Interviewer: The target is an immunoglobulin V-set domain-containing protein from Percomorphaceae.

Target sequence: MKTPGVFFSCAILRLFYLAGSLQLTCDKAGITAHIGGEFVLACNYDTNRFRFSKKYWCRGDSSRTCEILADSERIHKTGRSIIVDAGRRGLYVKVTNLQFDDTGAYWVGIDKVYADIMTSVSVVITEGKTTFFLMISLERVHQLVCYHIIPNIYVLH

Starting minibinder: MIDFRRMNRRERRREIRSMQREFMREARRELSRVMGPEARDEVMLAIEALLDDMYYDFMEAMDRLQ

The two are predicted to dock like this:
Amino acid sequence: MKTPGVFFSCAILRLFYLAGSLQLTCDKAGITAHIGGEFVLACNYDTNRFRFSKKYWCRGDSSRTCEILADSERIHKTGRSIIVDAGRRGLYVKVTNLQFDDTGAYWVGIDKVYADIMTSVSVVITEGKTTFFLMISLERVHQLVCYHIIPNIYVLH
Amino acid sequence: MIDFRRMNRRERRREIRSMQREFMREARRELSRVMGPEARDEVMLAIEALLDDMYYDFMEAMDRLQ
Repeated sequence: MKTPGVFFSCAILRLFYLAGSLQLTCDKAGITAHIGGEFVLACNYDTNRFRFSKKYWCRGDSSRTCEILADSERIHKTGRSIIVDAGRRGLYVKVTNLQFDDTGAYWVGIDKVYADIMTSVSVVITEGKTTFFLMISLERVHQLVCYHIIPNIYVLH
Repeated sequence: MIDFRRMNRRERRREIRSMQREFMREARRELSRVMGPEARDEVMLAIEALLDDMYYDFMEAMDRLQ
């Protein structure tokens, strides 16, 4: 039979674990952005506990195996992603020069020695307004030429 | 003897986290000998919470010395 002290300790530990999921929040869980564009993700975390912990931005369907794209201890940008830890002012991820294959699952995480705190972010990259207008315009020109102008030219001949 | 005063914040983090990870590996091994995985993970999370508090306090104290 388990002792009451063990059950009481487990309940307190479970409350700690559940509170951990509230220790990192981002302003968006999903981002839709245009090809060639950029986005900024703004997050907050418990600065009274994790101010000195490494933060990171990674990509992958599983938080356990995601690829680190940026971390807060490397100010040097080597790719299109950067993460900046401004403490009480926030934690910011910026990604530039967006490409279609940037669409996917991402994570913002706080490095810990046993269980990291992580939150997922879904990113979808779409066509821009200019590309959309070009597609519509070309479709209209095609319809005008094929169905209205060309037949009338042949009739006049 | 490790002289944390000569280190920057990144170097201190790396050194302290390395020592903490080693301790946690040993703790996980020893706890696994006497309890199941669910109970072990709950104890490990409690230990980690204590290490997080100690880490924050130490790092804050070192920042004040600069």

Designer: All structures and outcomes here are computed predictions, not measurements, and real binding may differ.

Interviewer: The first candidate carries Arg17Ser, Asp41Asn and Glu60Asp. Binder Arg17 hydrogen-bonds to target Ser53 and touches Val113, binder Asp41 hydrogen-bonds to target Tyr114, and binder Glu60 rests against target Phe52. Does it match, exceed or fall short of the starting design's binding?

Designer: It is predicted to fall far short, with no reliable placement on the target. Shortening two contacting side chains may contribute. The start remains the working design.

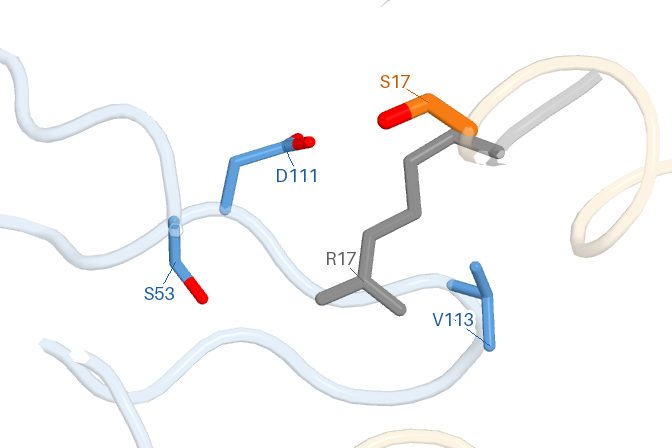
Arg17Ser overlaid on the earlier pose, with the old side chain gray, the new one orange, and target Ser53, Asp111 and Val113 blue. The close-ups each come from a single predicted structure, whose polar contacts are dashed; the text counts only contacts that most of the models share.

Interviewer: Is binding lost with Arg9Gln and Met24Lys? Binder Arg9 touches target Phe52 near the positive Arg51, while binder Met24 lies against target Val113 and Tyr114.

Designer: Yes, predicted binding declines sharply, and no trustworthy complex emerges. Putting a charge against a hydrophobic patch is a plausible cause.

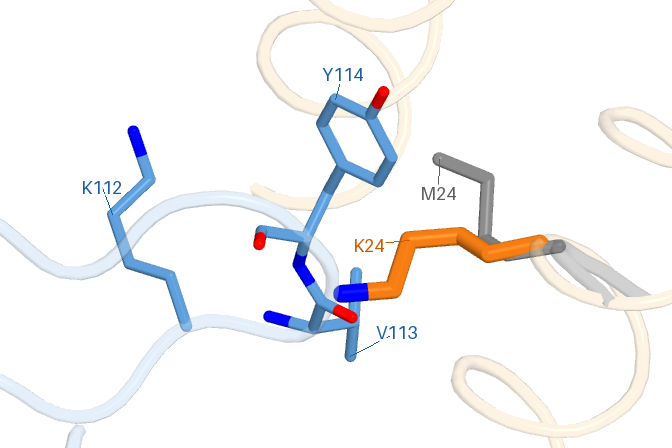
Met24Lys overlaid on the earlier pose, beside target Lys112, Val113 and Tyr114.

Interviewer: Next come Arg9Gln, Arg17Gln, Arg21Lys and Asp41His. Binder Arg21 forms a salt bridge with target Asp111 and touches Val113. Does the association weaken or strengthen?

Designer: It strengthens in the prediction, making this the working design. Binder Gln9 keeps target Phe52 without the charge repulsion. Binder Gln17 hydrogen-bonds to target Asp111 as binder Lys21 gives up the bridge, and binder His41 both hydrogen-bonds to and leans on target Tyr114. Less repulsion and fuller packing may help, but no mutation earns the credit alone.

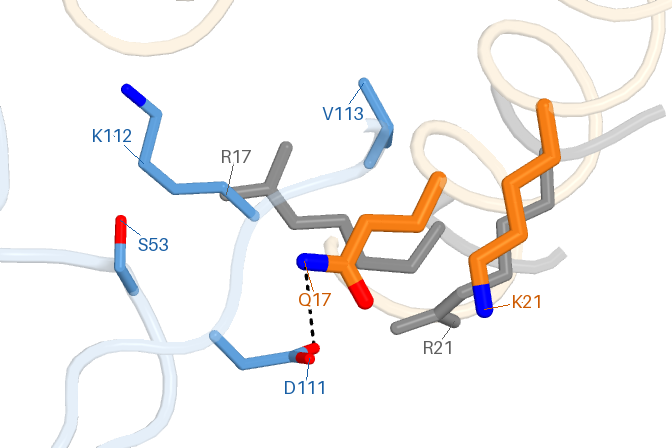
Arg17Gln and Arg21Lys with target Ser53, Asp111, Lys112 and Val113.

Interviewer: Would Arg14Glu, His41Asp, Ala49Gly and Tyr55Met make the binder better? Binder Arg14 has no steady partner. Binder Ala49 touches target Phe16, and its backbone hydrogen-bonds to target Arg49. Binder Tyr55 lies against target Phe52 and hydrogen-bonds to its backbone.

Designer: Probably not; it looks worse. Binder Met55 loses tyrosine's contacts, and binder Asp41 and Gly49 keep only their hydrogen bonds. Binder Glu14 sits near the negative target Glu73. The thinner packing may explain the decline.

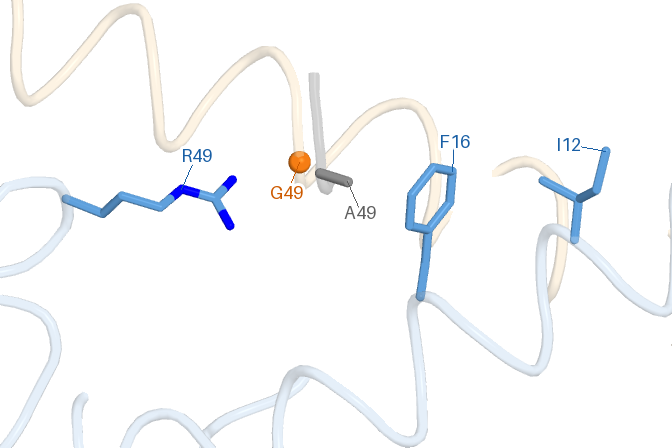
Ala49Gly with target Ile12, Phe16 and Arg49.

Interviewer: Take Val43Pro and Met59Leu, in the second helix. Binder Val43 has no lasting contact, and binder Met59 touches target Phe52. Does binding match, exceed or trail the working design's?

Designer: It is expected to trail badly, with no dependable bound arrangement. Proline lacks the backbone hydrogen a helix needs and may distort it, though the leucine could matter too.

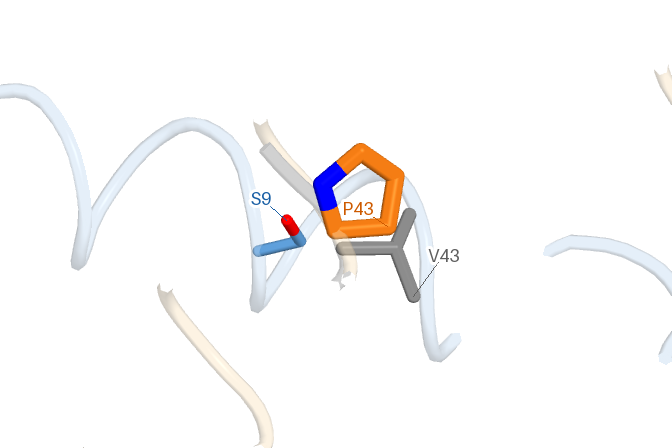
Val43Pro overlaid on the earlier pose, near target Ser9.

Interviewer: Is binding lost with Arg10Tyr, Met24Glu, Leu45Met and Ala49Tyr? Binder Arg10 touches target Glu73 and hydrogen-bonds to its backbone, while binder Met24 and Leu45 meet target Tyr114.

Designer: Yes, modelled binding drops steeply, and the binder's position becomes uncertain. A charge beside that ring could be costly, as could a bulky tyrosine in alanine's small space.

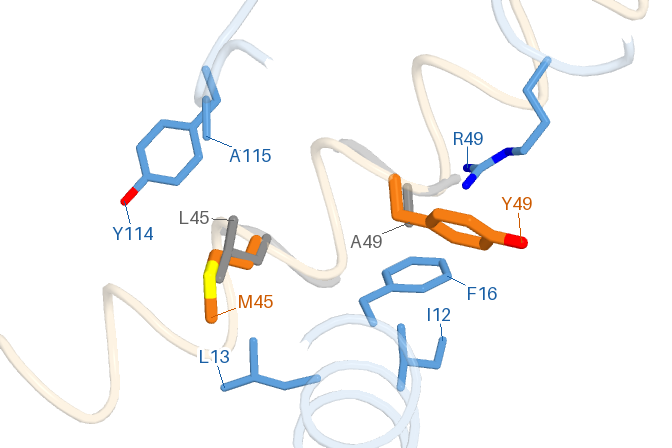
Leu45Met and Ala49Tyr overlaid on the earlier pose, with target Phe16, Arg49 and Tyr114.

Interviewer: Do Glu48Ala, Ala49Gly and Tyr56Ala weaken or strengthen the association? Binder Glu48 salt-bridges target Lys112 and hydrogen-bonds to the backbone of target Tyr114 and Ala115. Binder Tyr56 covers target Asn48, Arg49 and Phe52.

Designer: They are predicted to weaken it. Binder Ala48 only touches target Tyr114, binder Ala56 only target Arg49, and binder Gly49 loses target Phe16. These small residues probably leave too much surface unengaged.

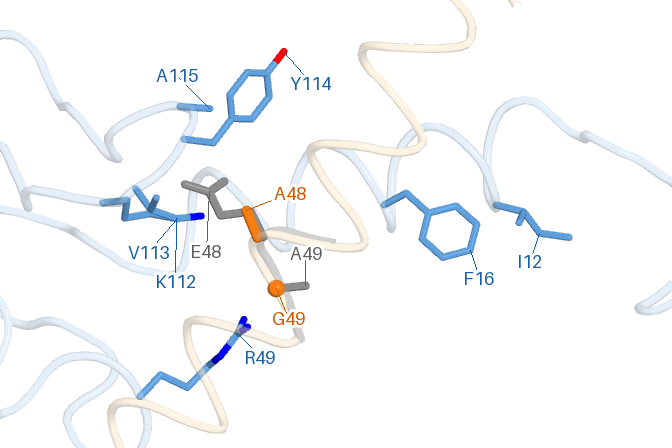
Glu48Ala and Ala49Gly with target Phe16, Arg49, Lys112, Tyr114 and Ala115.

Interviewer: Binder Arg5 sits in a loop without a steady target contact. Would Arg5Leu improve the design?

Designer: Probably not; it looks far worse, and the complex cannot be modelled with confidence. The contacts don't explain this.

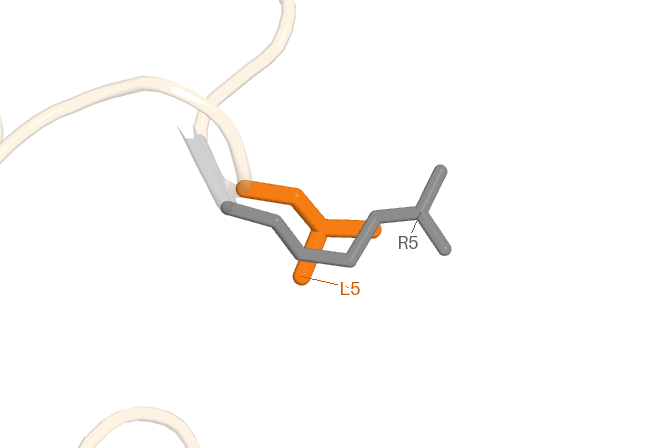
Arg5Leu overlaid on the earlier pose, with no target residue close enough to draw.

Interviewer: Glu48Met, Tyr55Val and Met59Leu replace a partner of target Lys112 and two neighbours of target Phe52. Does binding hold, rise or fall?

Designer: It falls a long way in the prediction, leaving no credible pose. Methionine cannot reproduce glutamate's salt bridge and valine lacks tyrosine's hydroxyl, so missing polar anchors may be responsible.

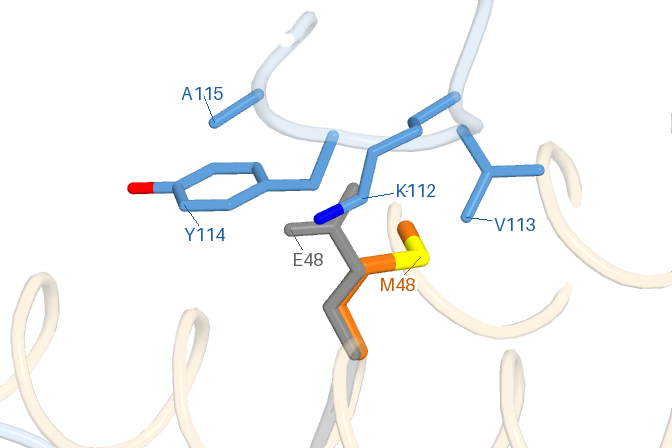
Glu48Met overlaid on the earlier pose, beside target Lys112 through Ala115.

Interviewer: Arg10Trp changes a contact with target Glu73, and Tyr56Arg replaces the ring over target Asn48, Arg49 and Phe52. Is binding lost?

Designer: Yes, computed binding declines. The pose shifts, binder Trp10 moves to target Phe52, and binder Arg13 loses its bridge to target Glu73. Binder Arg56 leaves target Phe52 but stays beside target Arg49, where like charges probably repel.

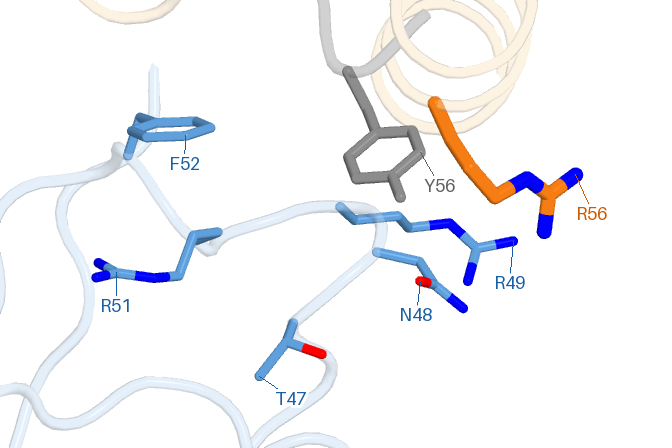
Tyr56Arg with target Asn48, Arg49, Arg51 and Phe52.

Interviewer: Glu48Asn alone changes the residue holding target Lys112 and the nearby backbone. Is the association weaker or stronger?

Designer: Much weaker, by prediction, with no reliable docking. Asparagine is shorter and neutral, which suggests this loop needs glutamate's reach, its charge, or both.

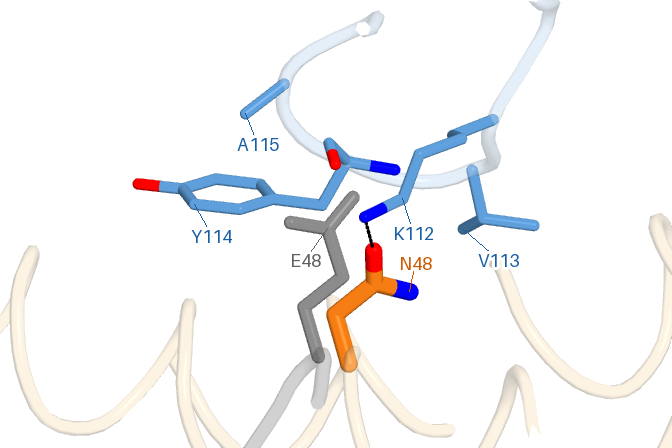
Glu48Asn with target Lys112, Val113, Tyr114 and Ala115.

Interviewer: Binder Asp63, late in the second helix, touches target Phe52. Would Asp63Glu make the binder better?

Designer: Probably, yes, and it enters the working design. Binder Glu63 keeps that contact and adds a salt bridge to target Arg51. One extra methylene seems to bring the same charge within reach.

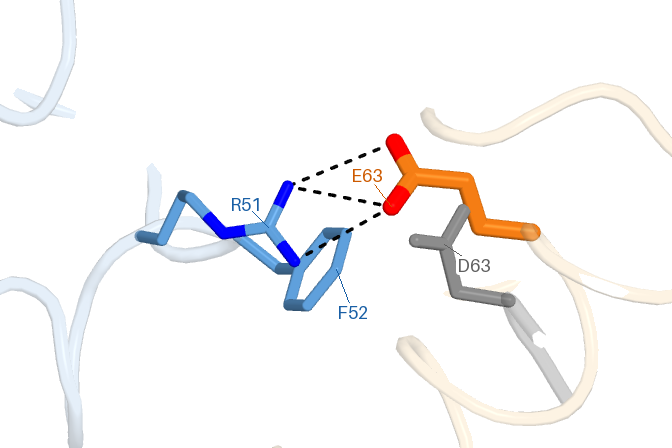
Asp63Glu with target Arg51 and Phe52.

Interviewer: Consider Arg14Glu, Glu26Arg and Glu60Lys. Of these binder residues, only Glu60 has a steady partner, target Phe52. Does the candidate match, exceed or fall short of the working design?

Designer: It exceeds it in predicted binding, so all three carry forward. Binder Lys60 still touches target Phe52, and binder Met24 regains target Val113. Yet binder Glu14 lies near the like-charged target Glu73, and binder Arg13 loses a bridge to target Asp111. The contacts offer no clear explanation.

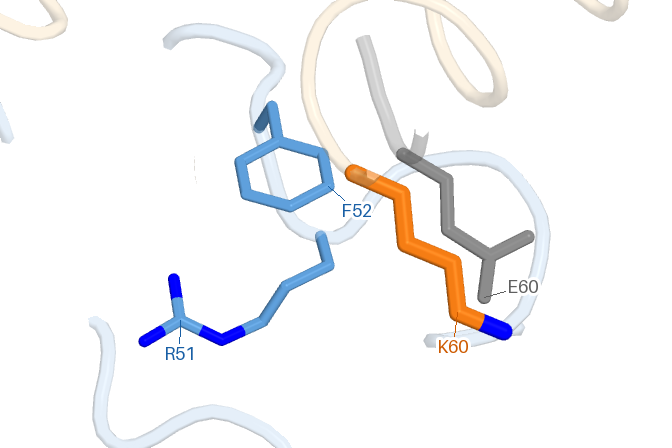
Glu60Lys with target Arg51 and Phe52.

Interviewer: Is binding lost with Ala39Glu and Ala49Asp? Binder Ala39 has no stable contact, and binder Ala49 now only grazes target Arg49.

Designer: No, a gain is predicted, and both join the working design. Binder Asp49 makes a salt bridge and a backbone hydrogen bond with target Arg49, while binder Asp52 trades its own bridge there for contact with target Phe50. The new charge pair is a plausible reason, though binder Glu39, still without a partner, may contribute.

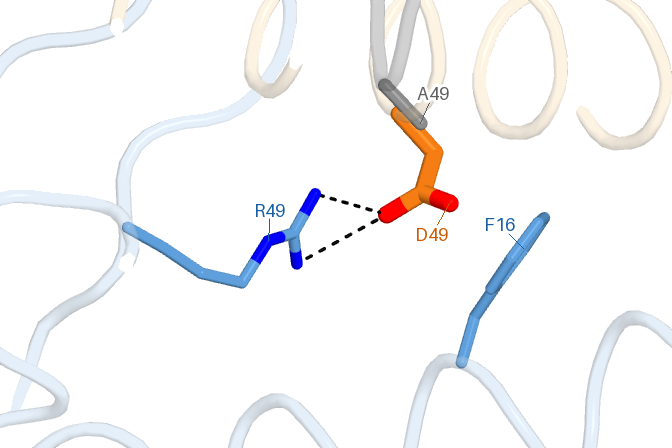
Ala49Asp with target Phe16 and Arg49.

Interviewer: Do Gln20Val and Glu39Asn weaken or strengthen the association? Binder Gln20 rests against target Val113.

Designer: They weaken it greatly in the model. Binder Val20 still touches target Val113, but binder Met24 and Glu48 stop packing there, and binder Asn39 has no steady contact. Both new residues favor helices less, which may matter more than these modest shifts.

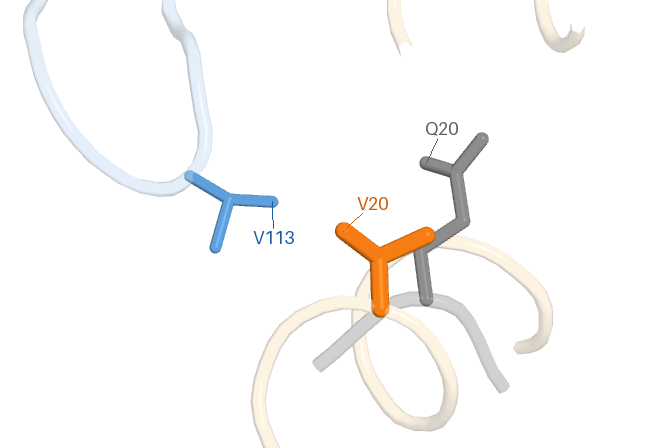
Gln20Val with target Val113.

Interviewer: Would Gln17Lys, Leu45Lys and Tyr55Gln be an improvement? The current residues contact target Asp111, Tyr114 and Phe52, respectively.

Designer: Probably not; the candidate looks much worse. Binder Lys17 gains a salt bridge to target Asp111, but binder Lys45 puts a charged side chain against target Tyr114, and binder Gln55 leaves target Phe52 to hydrogen-bond with Ser53. Poorer packing around both rings may outweigh the bridge.

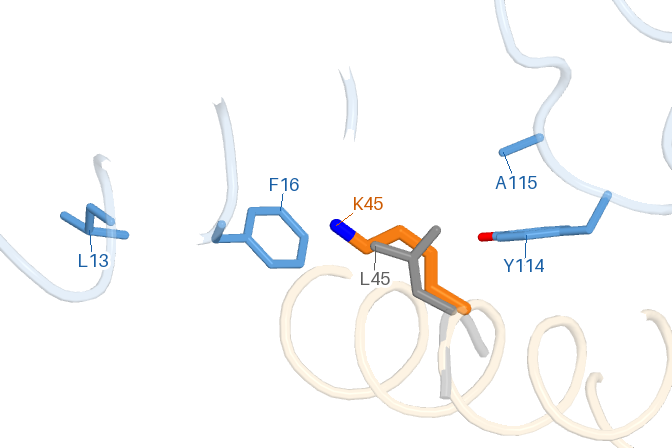
Leu45Lys with target Leu13, Phe16, Tyr114 and Ala115.

Interviewer: With Arg13Lys and Leu45Tyr, does binding hold, rise or fall? Binder Arg13 bridges target Glu73 and Asp111 and touches Lys54, while binder Leu45 meets target Tyr114.

Designer: It is expected to fall sharply. Binder Tyr45 adds contacts with target Tyr17 and Ala115. Binder Lys13 keeps target Glu73 and hydrogen-bonds to the backbone of target Phe52, but both it and binder Gln17 lose target Asp111. Arginine's broad tip may span two acids better, or the tyrosine may be too bulky.

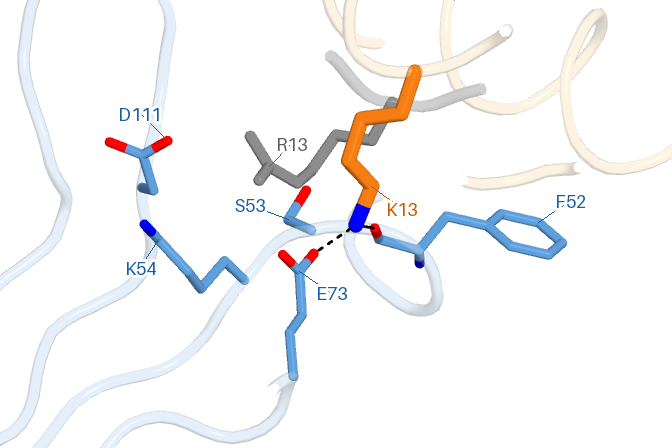
Arg13Lys with target Phe52, Lys54, Glu73 and Asp111.

Interviewer: Is binding lost with Arg10Glu, Lys21Leu and Glu48Asp? The current residues touch target Glu73, Val113 and the Lys112 to Ala115 stretch, respectively.

Designer: Yes, predicted binding declines steeply. Binder Leu21 keeps target Val113, but binder Glu10 faces a like charge in target Glu73. Binder Asp48 still bridges target Lys112 but loses the hydrogen bond to target Tyr114's backbone. Repulsion and shorter reach could both contribute.

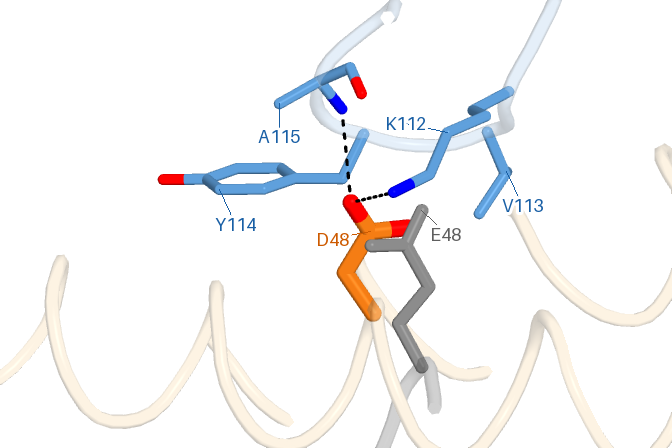
Glu48Asp with target Lys112, Val113, Tyr114 and Ala115.

Interviewer: Which design comes out best overall?

Designer: The one carrying Arg9Gln, Arg14Glu, Arg17Gln, Arg21Lys, Glu26Arg, Ala39Glu, Asp41His, Ala49Asp, Glu60Lys and Asp63Glu. It is predicted to be far better than the start, with a confidently modelled interface.

Final sequence: MIDFRRMNQRERREEIQSMQKEFMRRARRELSRVMGPEERHEVMLAIEDLLDDMYYDFMKAMERLQ

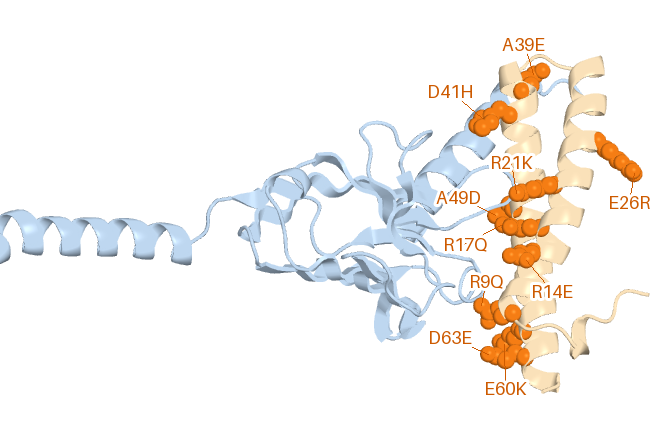
The final complex, with the target pale blue, the binder pale orange and side chains that differ from the start as orange spheres.

Interviewer: What does this target want from a binder?

Designer: The predictions favor packing around two loop patches. Target Val113 and Tyr114 suit the binder's hydrophobic Met24, Met44 and Leu45, with His41 adding a ring and a hydrogen bond. Target Phe52 suits the binder's aromatic Tyr55 and Tyr56, alongside Met59.

Around those patches, they favor opposite charges with enough reach: binder Glu48 for target Lys112 and the adjoining backbone, binder Glu63 for target Arg51, binder Asp49 for target Arg49, and binder Arg13 for target Glu73 and Asp111. Only the two glutamates are supported by single mutations; the rest is inferred from contacts and combined changes.

They disfavor candidates that put a charge at binder position 24 or 45, shorten or neutralize binder Glu48, replace those tyrosines, or place proline within a helix. Even positions without steady contacts, such as binder Arg5, cannot be assumed free to change.